# A nanobody on the acidic helix of an RNase H

The nanobody studied here was modelled against RNase H from an unclassified *Butyrivibrio*, an enzyme of the family that cuts the RNA strand of RNA–DNA hybrids. The surface it covers is built mainly from two helices and the loops beside them, and it is rich in charge. Structures and outcomes alike were computed, not measured; the predicted effects on binding could be wrong, and whether any of these designs really binds is unknown.

Target sequence: MDNIDLYIHTSIKGVNPTTGKHIYVLEFKSDKGPVTLTGGPKDIEEATSYLAELRAINEALGRLKKTCSINIHIQNRILASALQNKWFAAWKSSGYKNSKGEDVAHKEEWETFNELLKDNTIKTVVCDRHSYSSWMENECGA

Starting nanobody: QVQLQESGGGLVQPGGSLRLSCAASGTISSIRLLGWYRQAPGKERELVASISNGGTARYAESVEGRFTISRDNVKNTLYLQMNSLKPEDTAMYYCRDLVGGSWGQGTQVTVSS

This is the structural model for those sequences.
Amino acid sequence: MDNIDLYIHTSIKGVNPTTGKHIYVLEFKSDKGPVTLTGGPKDIEEATSYLAELRAINEALGRLKKTCSINIHIQNRILASALQNKWFAAWKSSGYKNSKGEDVAHKEEWETFNELLKDNTIKTVVCDRHSYSSWMENECGA
Amino acid sequence: QVQLQESGGGLVQPGGSLRLSCAASGTISSIRLLGWYRQAPGKERELVASISNGGTARYAESVEGRFTISRDNVKNTLYLQMNSLKPEDTAMYYCRDLVGGSWGQGTQVTVSS
């Protein structure tokens, strides 16, 4: 029953796919204070902030060795809705198809997310800034 | 970027076995989740099995009990042992780094009498 925080940042701001970076911090509680694992900055091409944040989440989840309860801090509100409403579970059950029978956006990243999630639980925190924001912006150049 | 290369496909009779291999190159130590996909003629590509860096495997219902995914972390090589093969297992098989997104070129498995 480890409760951890995952902080996400991307330099990508606009609605059009572009090149940028993503970065994450996993923060664990310990008797001696917080312990962190960081990843990135990592380049990403042809990405919206939605895709950049989702990929950063997958990178971070791949670091976990045991079942955790994870508070995920992100900025993209559409991604937050998908996480909060657990659309990823419904998509897995439907073969990642929307009501028209077409692949859902970012099917491959959501498939990876579902394979990584396992028995972990998530809670999504939408925030513009957190204690790592300034550092992450500096590492990514924005 | 990781480069992936599959091998071990071929023609086999129903009930037979094959072992697929996938050699990885590039940034091997960063591969957290590997998997096998397959694409049968006229079908969409589907995830068949995955295995984490820690060795936790998951399987599609259609292959559970017949297929075994494994990895050699020293060689960073992914395997798929396929037993009790059926004609519906006929497909092009691909390995993939699910986190990094890289795909192999594929290897053909054909199950026919």
């Amino acid at each position: 029953m480890d409760n951890i925080d995952l902080y996400i940042h991307t330099s990508i701001k606009g609605v059009n796919p572009t090149t940028g970076k993503h970065i994450y911090v996993l923060e664990f509680k310990s008797d001696k204070g917080p312990v962190t694992l960081t990843g990135g900055p990592k380049d990403i091409e042809e990405a919206t902030s939605y895709l950049a944040e989702l990929r950063a989440i997958n990178e971070a989840l791949g670091r976990l060795k045991k079942t955790c309860s994870i508070n995920i801090h992100i900025q993209n509100r559409i991604l937050a809705s998908a996480l909060q409403n657990k659309w990823f579970a419904a998509w897995k059950s439907s073969g990642y198809k929307n009501s028209k029978g077409e692949d859902v956006a970012h099917k491959e990243e959501w498939e990876t997310f579902n394979e990584l999630l396992k028995d972990n639980t998530i809670k999504t925190v939408v925030c513009d800034r957190h204690s790592y924001s300034s550092w992450m912006e500096n590492e990514c150049g924005a | 970027q990781v480069q992936l290369q599959e091998s071990g496909g071929g023609l086999v009779q129903p009930g037979g076995s094959l072992r697929l291999s996938c050699a990885a190159s590039g940034t091997i130590s960063s591969i957290r989740l590997l998997g096998w996909y397959r694409q049968a003629p006229g079908k969409e590509r589907e995830l068949v099995a995955s295995i984490s860096n820690g060795g936790t495997a998951r399987y599609a219902e259609s292959v559970e009990g017949r297929f075994t995914i494994s990895r050699d972390n020293v060689k960073n090589t992914l395997y798929l042992q396929m037993n009790s093969l059926k004609p519906e297992d006929t497909a092009m098989y691909y390995c993939r780094d699910l986190v990094g997104g890289s795909w192999g070129q594929g290897t053909q498995v054909t199950v026919s009498s």

Residues are numbered sequentially along each chain, not by an antibody scheme. The centre of the target's surface is a helix bearing E108, E111, T112, E115 and L116, followed by K118 in a loop. To one side lie E59, G62 and R63; to the other, K97, K107 and D103. In the starting model, the binder's framework held one edge: Y37 hydrogen-bonded to target E111, L47 packed on E111 and E115, and E44 formed salt bridges with K97 and K107. From CDR3, R96 paired with E108 and V99 packed on E59. The changes below fell in the three CDRs, and each variant was compared with the parent sequence, the best design up to that point.

## 1. S52F and T56E

Both changes lay in CDR2. In the parent sequence, S52 made a slight contact with target K118, and T56 packed against the same lysine. In simulations of the complex, the double variant bound far less favorably than the parent sequence, which was kept. The model did not settle on a reliable placement, so no new contacts can be read. Glutamate might have been expected to suit K118; perhaps the large phenylalanine crowded the site, but the pair cannot be separated.

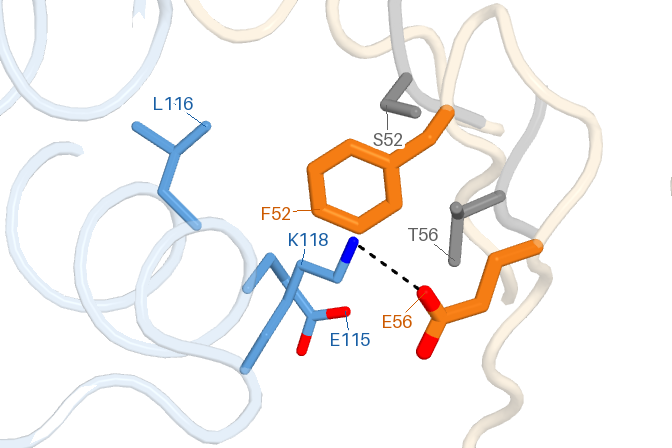
Close-up of S52F and T56E near target E115, L116 and K118, with the old side chains gray, the new ones orange and the target's residues blue. Dashes in these pictures mark polar contacts in a single prediction; the text follows the consensus of the predictions, so the two can differ.

## 2. S52W

This variant changed S52 alone, again replacing the small serine that lightly met target K118. The change likely made a far looser binder than the parent sequence, which stayed in place. Once more the predicted complex was too uncertain to give contacts. Tryptophan is much bulkier than serine and largely nonpolar, so a poor fit beside a charged lysine is a reasonable inference.

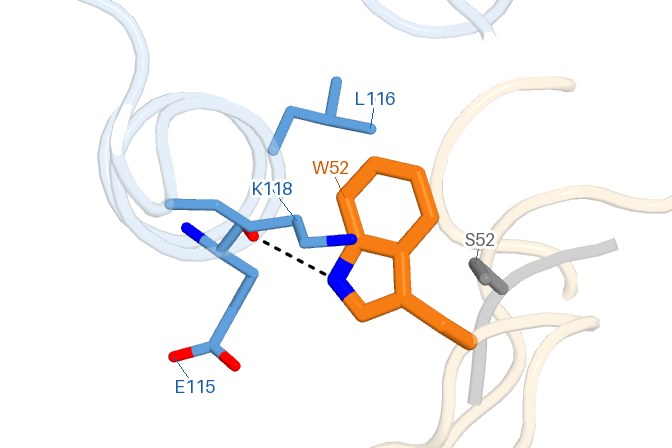
Close-up of S52W near target E115, L116 and K118.

## 3. N53G and L98A

N53, in CDR2, had no steady contact with the target. L98, in CDR3, packed on target T112 and hydrogen-bonded to it through its own backbone. Evaluated together, N53G and L98A gave a binder predicted to bind far more weakly than the parent sequence, so neither was adopted. The interface could not be modelled with confidence. Alanine keeps a backbone but loses most of leucine's nonpolar bulk, which may have mattered here; the contribution of N53G is unknown.

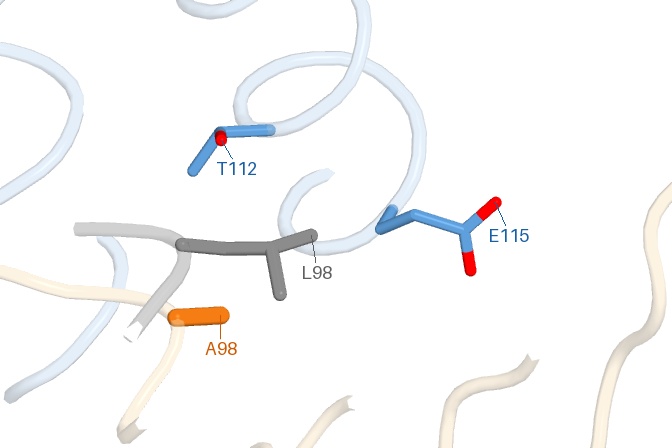
Close-up of L98A near target T112 and E115.

## 4. R32A and R58E

R32, in CDR1, packed on target G62 and R63, with its positive charge close to that of R63. R58, in CDR2, packed on K118. In the modelled complex, the variant bound far less favorably than the parent sequence, which remained the reference. Its pose was not dependable. Alanine relieves the like charge at R63 but is too small to replace arginine's packing, a possible cost that cannot be told apart from the effect of R58E.

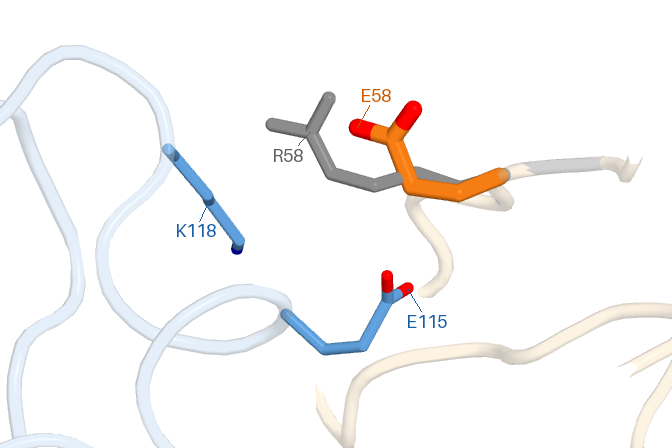
Close-up of R58E, laid onto the parent's pose, near target E115 and K118.

## 5. L98M

L98 came up again, this time alone, with its packing on target T112 and its backbone hydrogen bond to that residue. L98M likely made a tighter binder than the parent sequence, and it was carried forward. M98 kept both interactions with T112 and also packed on E115, while L33 of the binder gained contact with T112. Methionine's long, flexible, nonpolar side chain probably allowed the wider contact.

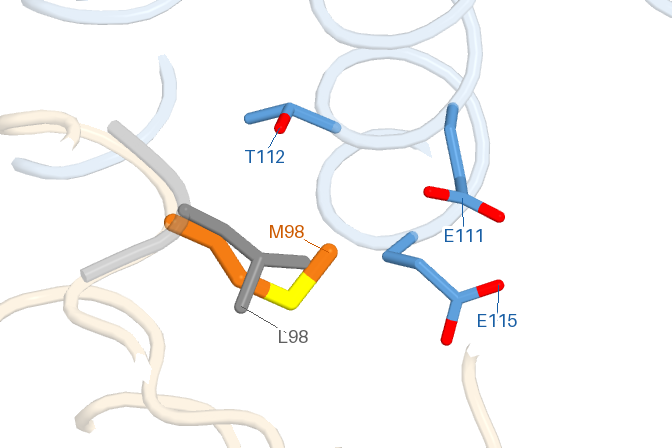
Close-up of L98M near target E111, T112 and E115.

## 6. R32Y and R96K

The parent sequence now carried M98. Its R32 packed on target G62 and R63, close to the like charge of R63, while R96 in CDR3 packed on E108 and formed a salt bridge with it. Evaluated together, R32Y and R96K gave a binder predicted to bind more strongly than the parent sequence, and both were carried forward. Y32 still packed on G62 and R63, and K96 kept the salt bridge. Removing a positive charge near R63 while retaining a broad side chain may have helped, though the gain belongs to the pair.

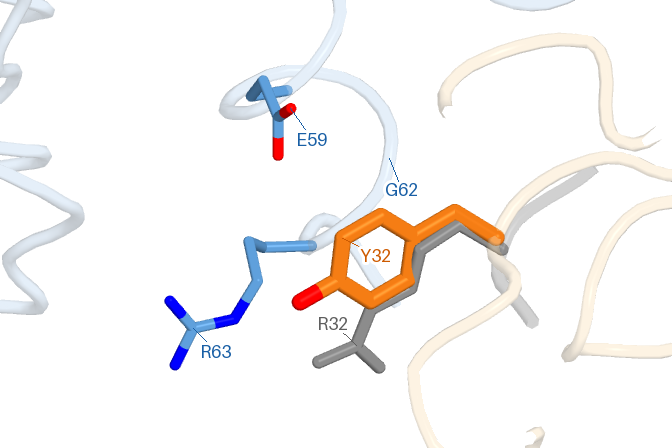
Close-up of R32Y near target E59, G62 and R63.

## 7. S50H and R58N

Both residues sat in CDR2 and met target E115. S50 hydrogen-bonded to it and packed on it; R58 formed a salt bridge with it, while lying near the like charge of K92. In simulations, the variant bound far less favorably than the parent sequence, which was retained. No trustworthy arrangement emerged. Histidine is considerably larger than serine and may not have fitted at position 50, but the two changes were not tested apart.

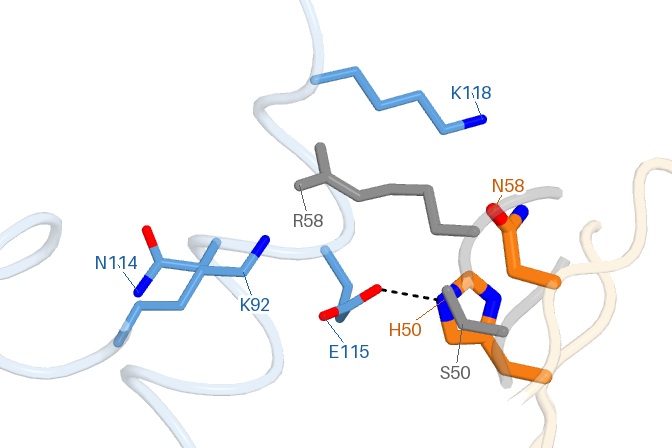
Close-up of S50H and R58N near target K92, N114, E115 and K118.

## 8. Y32E and T56Y

Y32 packed on target G62 and R63, and T56 packed on K118. Together the changes likely made a far looser binder than the parent sequence, and neither was kept. This time the contacts could be read: E32 retained G62 but lost R63, and Y56 still packed on K118. Glutamate might have been expected to pair with R63, yet no salt bridge appeared. The loss of tyrosine's aromatic surface may explain part of the result; the contacts do not account for its size.

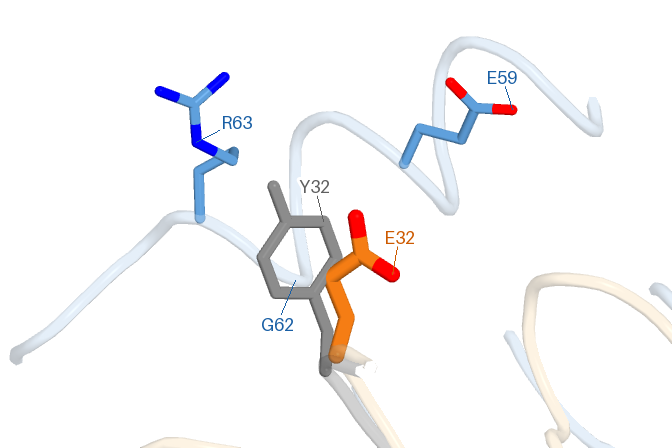
Close-up of Y32E near target E59, G62 and R63.

## 9. L33V and S50D

L33, in CDR1, packed on target L116. S50 hydrogen-bonded to E115 and packed on it. Evaluated as a pair, these changes gave a binder predicted to bind far more weakly than the parent sequence, which was left unaltered. The placement was again unclear. Aspartate would bring a negative charge towards the negative E115, so repulsion is a plausible reason, although the shorter valine could also have contributed.

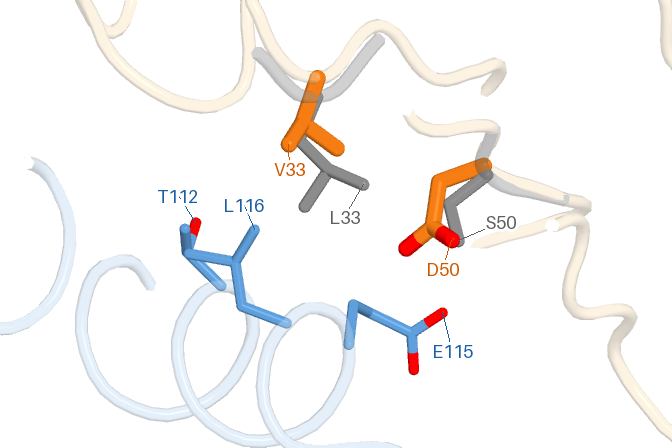
Close-up of L33V and S50D, laid onto the parent's pose, near target T112, E115 and L116.

## 10. S52H and R58T

S52 had no steady contact with the target in the current parent sequence. R58 packed on target E115 and formed a salt bridge with it, near the like charge of K92. In the modelled complex, the variant bound more favorably than the parent sequence, and both changes were carried forward. The H52 side chain hydrogen-bonded to the backbone of G62, while T58 packed on K118 and hydrogen-bonded to it. T56 lost its packing on K118. The new polar contacts may have outweighed the lost salt bridge, but the share due to each change is unknown.

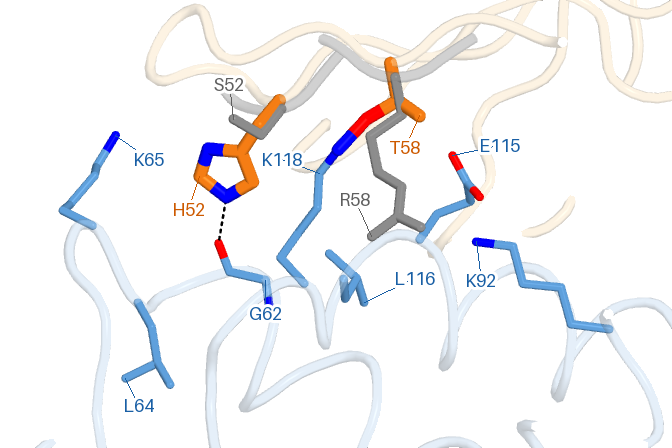
Close-up of S52H and R58T near target G62, L64, K65, K92, E115, L116 and K118.

## 11. L33S and T58I

L33 packed on target L116, and the newly adopted T58 packed on K118 and hydrogen-bonded to it. The two changes likely made a far looser binder than the parent sequence, so L33 and T58 stayed. The model gave no clear view of the altered interface. Serine lacks the nonpolar surface that suits L116, and isoleucine's side chain cannot hydrogen-bond to K118; either loss, or both, may have contributed.

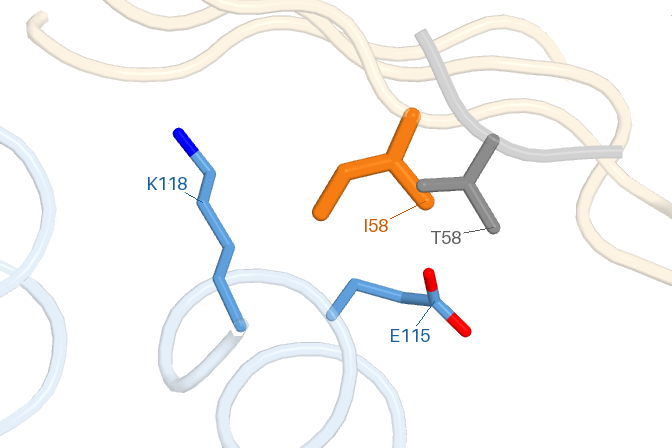
Close-up of T58I near target E115 and K118.

## 12. Y32S and S50D

Y32 packed on target G62 and R63, and S50 hydrogen-bonded to E115. Evaluated together, Y32S and S50D gave a binder predicted to bind far more weakly than the parent sequence, which was kept. No firm contacts could be assigned. Serine is too small to replace the tyrosine ring, while aspartate again sets negative charge towards E115. The result fits either concern without isolating one.

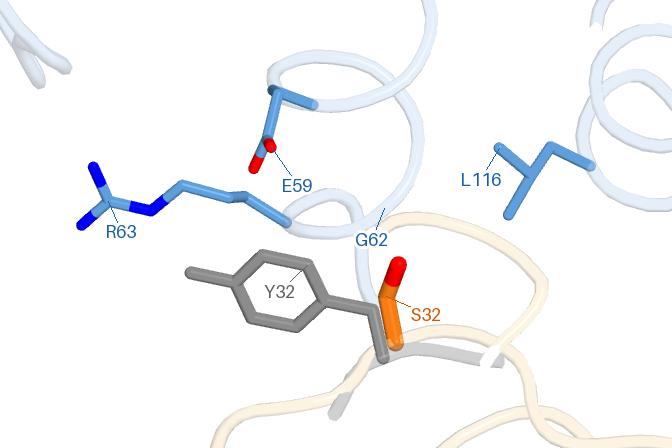
Close-up of Y32S, laid onto the parent's pose, near target E59, G62, R63 and L116.

## 13. T56K

T56 was changed alone. In the parent sequence it made only a slight contact with target K118. In simulations, the variant bound about as favorably as the parent sequence, which was retained. K56 packed on K118 and formed a salt bridge with target D119. One possibility is that this attraction was offset by placing lysine against the like-charged K118.

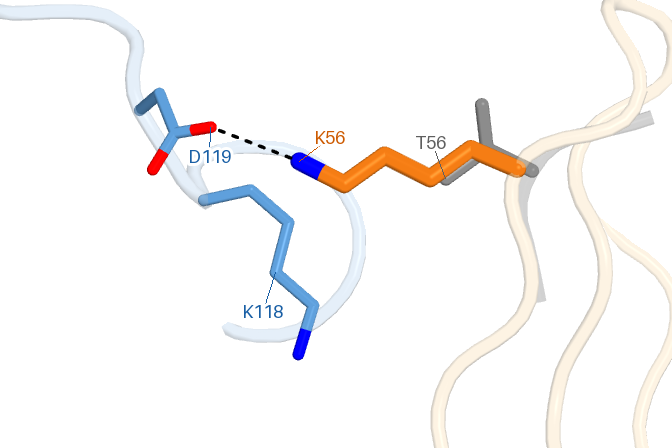
Close-up of T56K near target K118 and D119.

## 14. M98D

M98 packed on target T112 and E115, and its backbone hydrogen-bonded to T112. This single change likely made a far looser binder than the parent sequence, and M98 stayed. The predicted complex lost its definition. Aspartate replaces a long nonpolar side chain with a short, negative one near E115, so both lost packing and repulsion are plausible.

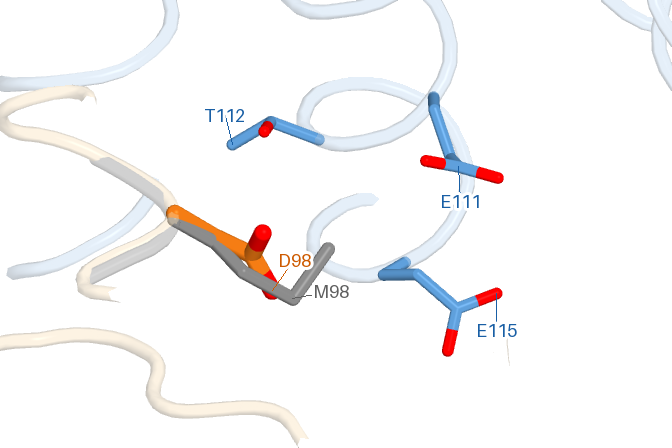
Close-up of M98D, laid onto the parent's pose, near target E111, T112 and E115.

## 15. Y32L and S50N

Y32 packed on target G62 and R63, and S50 hydrogen-bonded to E115. Evaluated together, the changes gave a binder predicted to bind more weakly than the parent sequence, so neither was adopted. L32 kept G62 but lost R63; N50 kept the hydrogen bond to E115 and packed on it as well. With position 50 still engaged, the loss of tyrosine's aromatic contact with R63 is the likelier reason, though not a proven one.

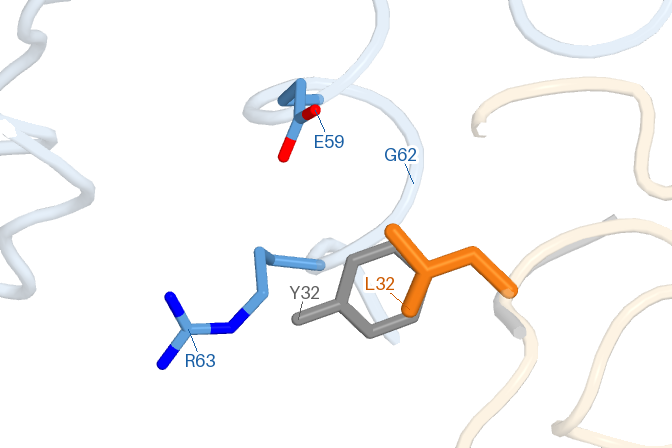
Close-up of Y32L near target E59, G62 and R63.

## The final design

The best design was therefore the one reached with S52H and R58T, which also carried L98M, R32Y and R96K. It was predicted to bind far better than the starting nanobody, with a confidently modelled interface.

Final nanobody: QVQLQESGGGLVQPGGSLRLSCAASGTISSIYLLGWYRQAPGKERELVASIHNGGTATYAESVEGRFTISRDNVKNTLYLQMNSLKPEDTAMYYCKDMVGGSWGQGTQVTVSS

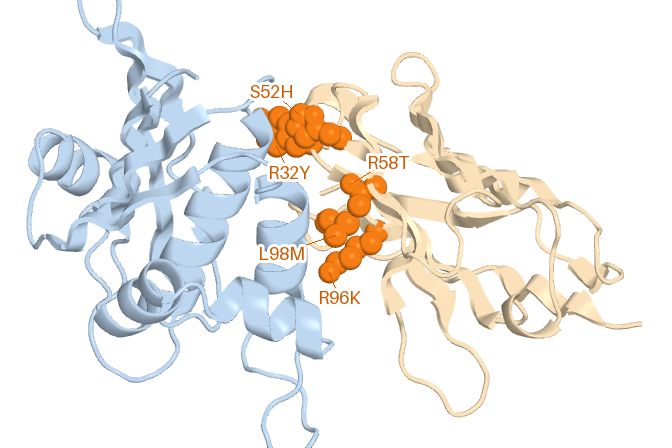
The whole final complex, with the target pale blue, the binder pale orange and the side chains that differ from the start shown as orange spheres.

## What this target wants from a binder

The predictions favor a long, flexible, nonpolar side chain at binder position 98, against target T112 and E115. This is the best-supported lesson, because methionine and aspartate were each tested there alone, with opposite results. At position 32 they favor tyrosine over arginine, packed on G62 and R63; alanine, serine, glutamate and leucine all appeared in weaker variants, though always beside a second change.

Position 33 seems to need leucine's nonpolar bulk against L116, and position 50 a small, neutral, hydrogen-bonding serine facing E115. Aspartate at 50 is best avoided, since it would add negative charge beside a glutamate. Evidence at both positions comes from paired changes. At position 96, a positive side chain suits E108, and lysine served in place of arginine.

In CDR2, histidine at 52 and threonine at 58 worked as a pair, reaching the G62 backbone and K118. Tryptophan at 52 was clearly disfavored on its own. Position 56 looks less demanding, as lysine there changed little. The framework contacts of Y37, E44 and L47 were never varied, so they are sensible to keep but untested. Overall, the predictions favor nonpolar packing on T112 and L116, polar or positive groups facing the helix's glutamates, and no added acid beside E115.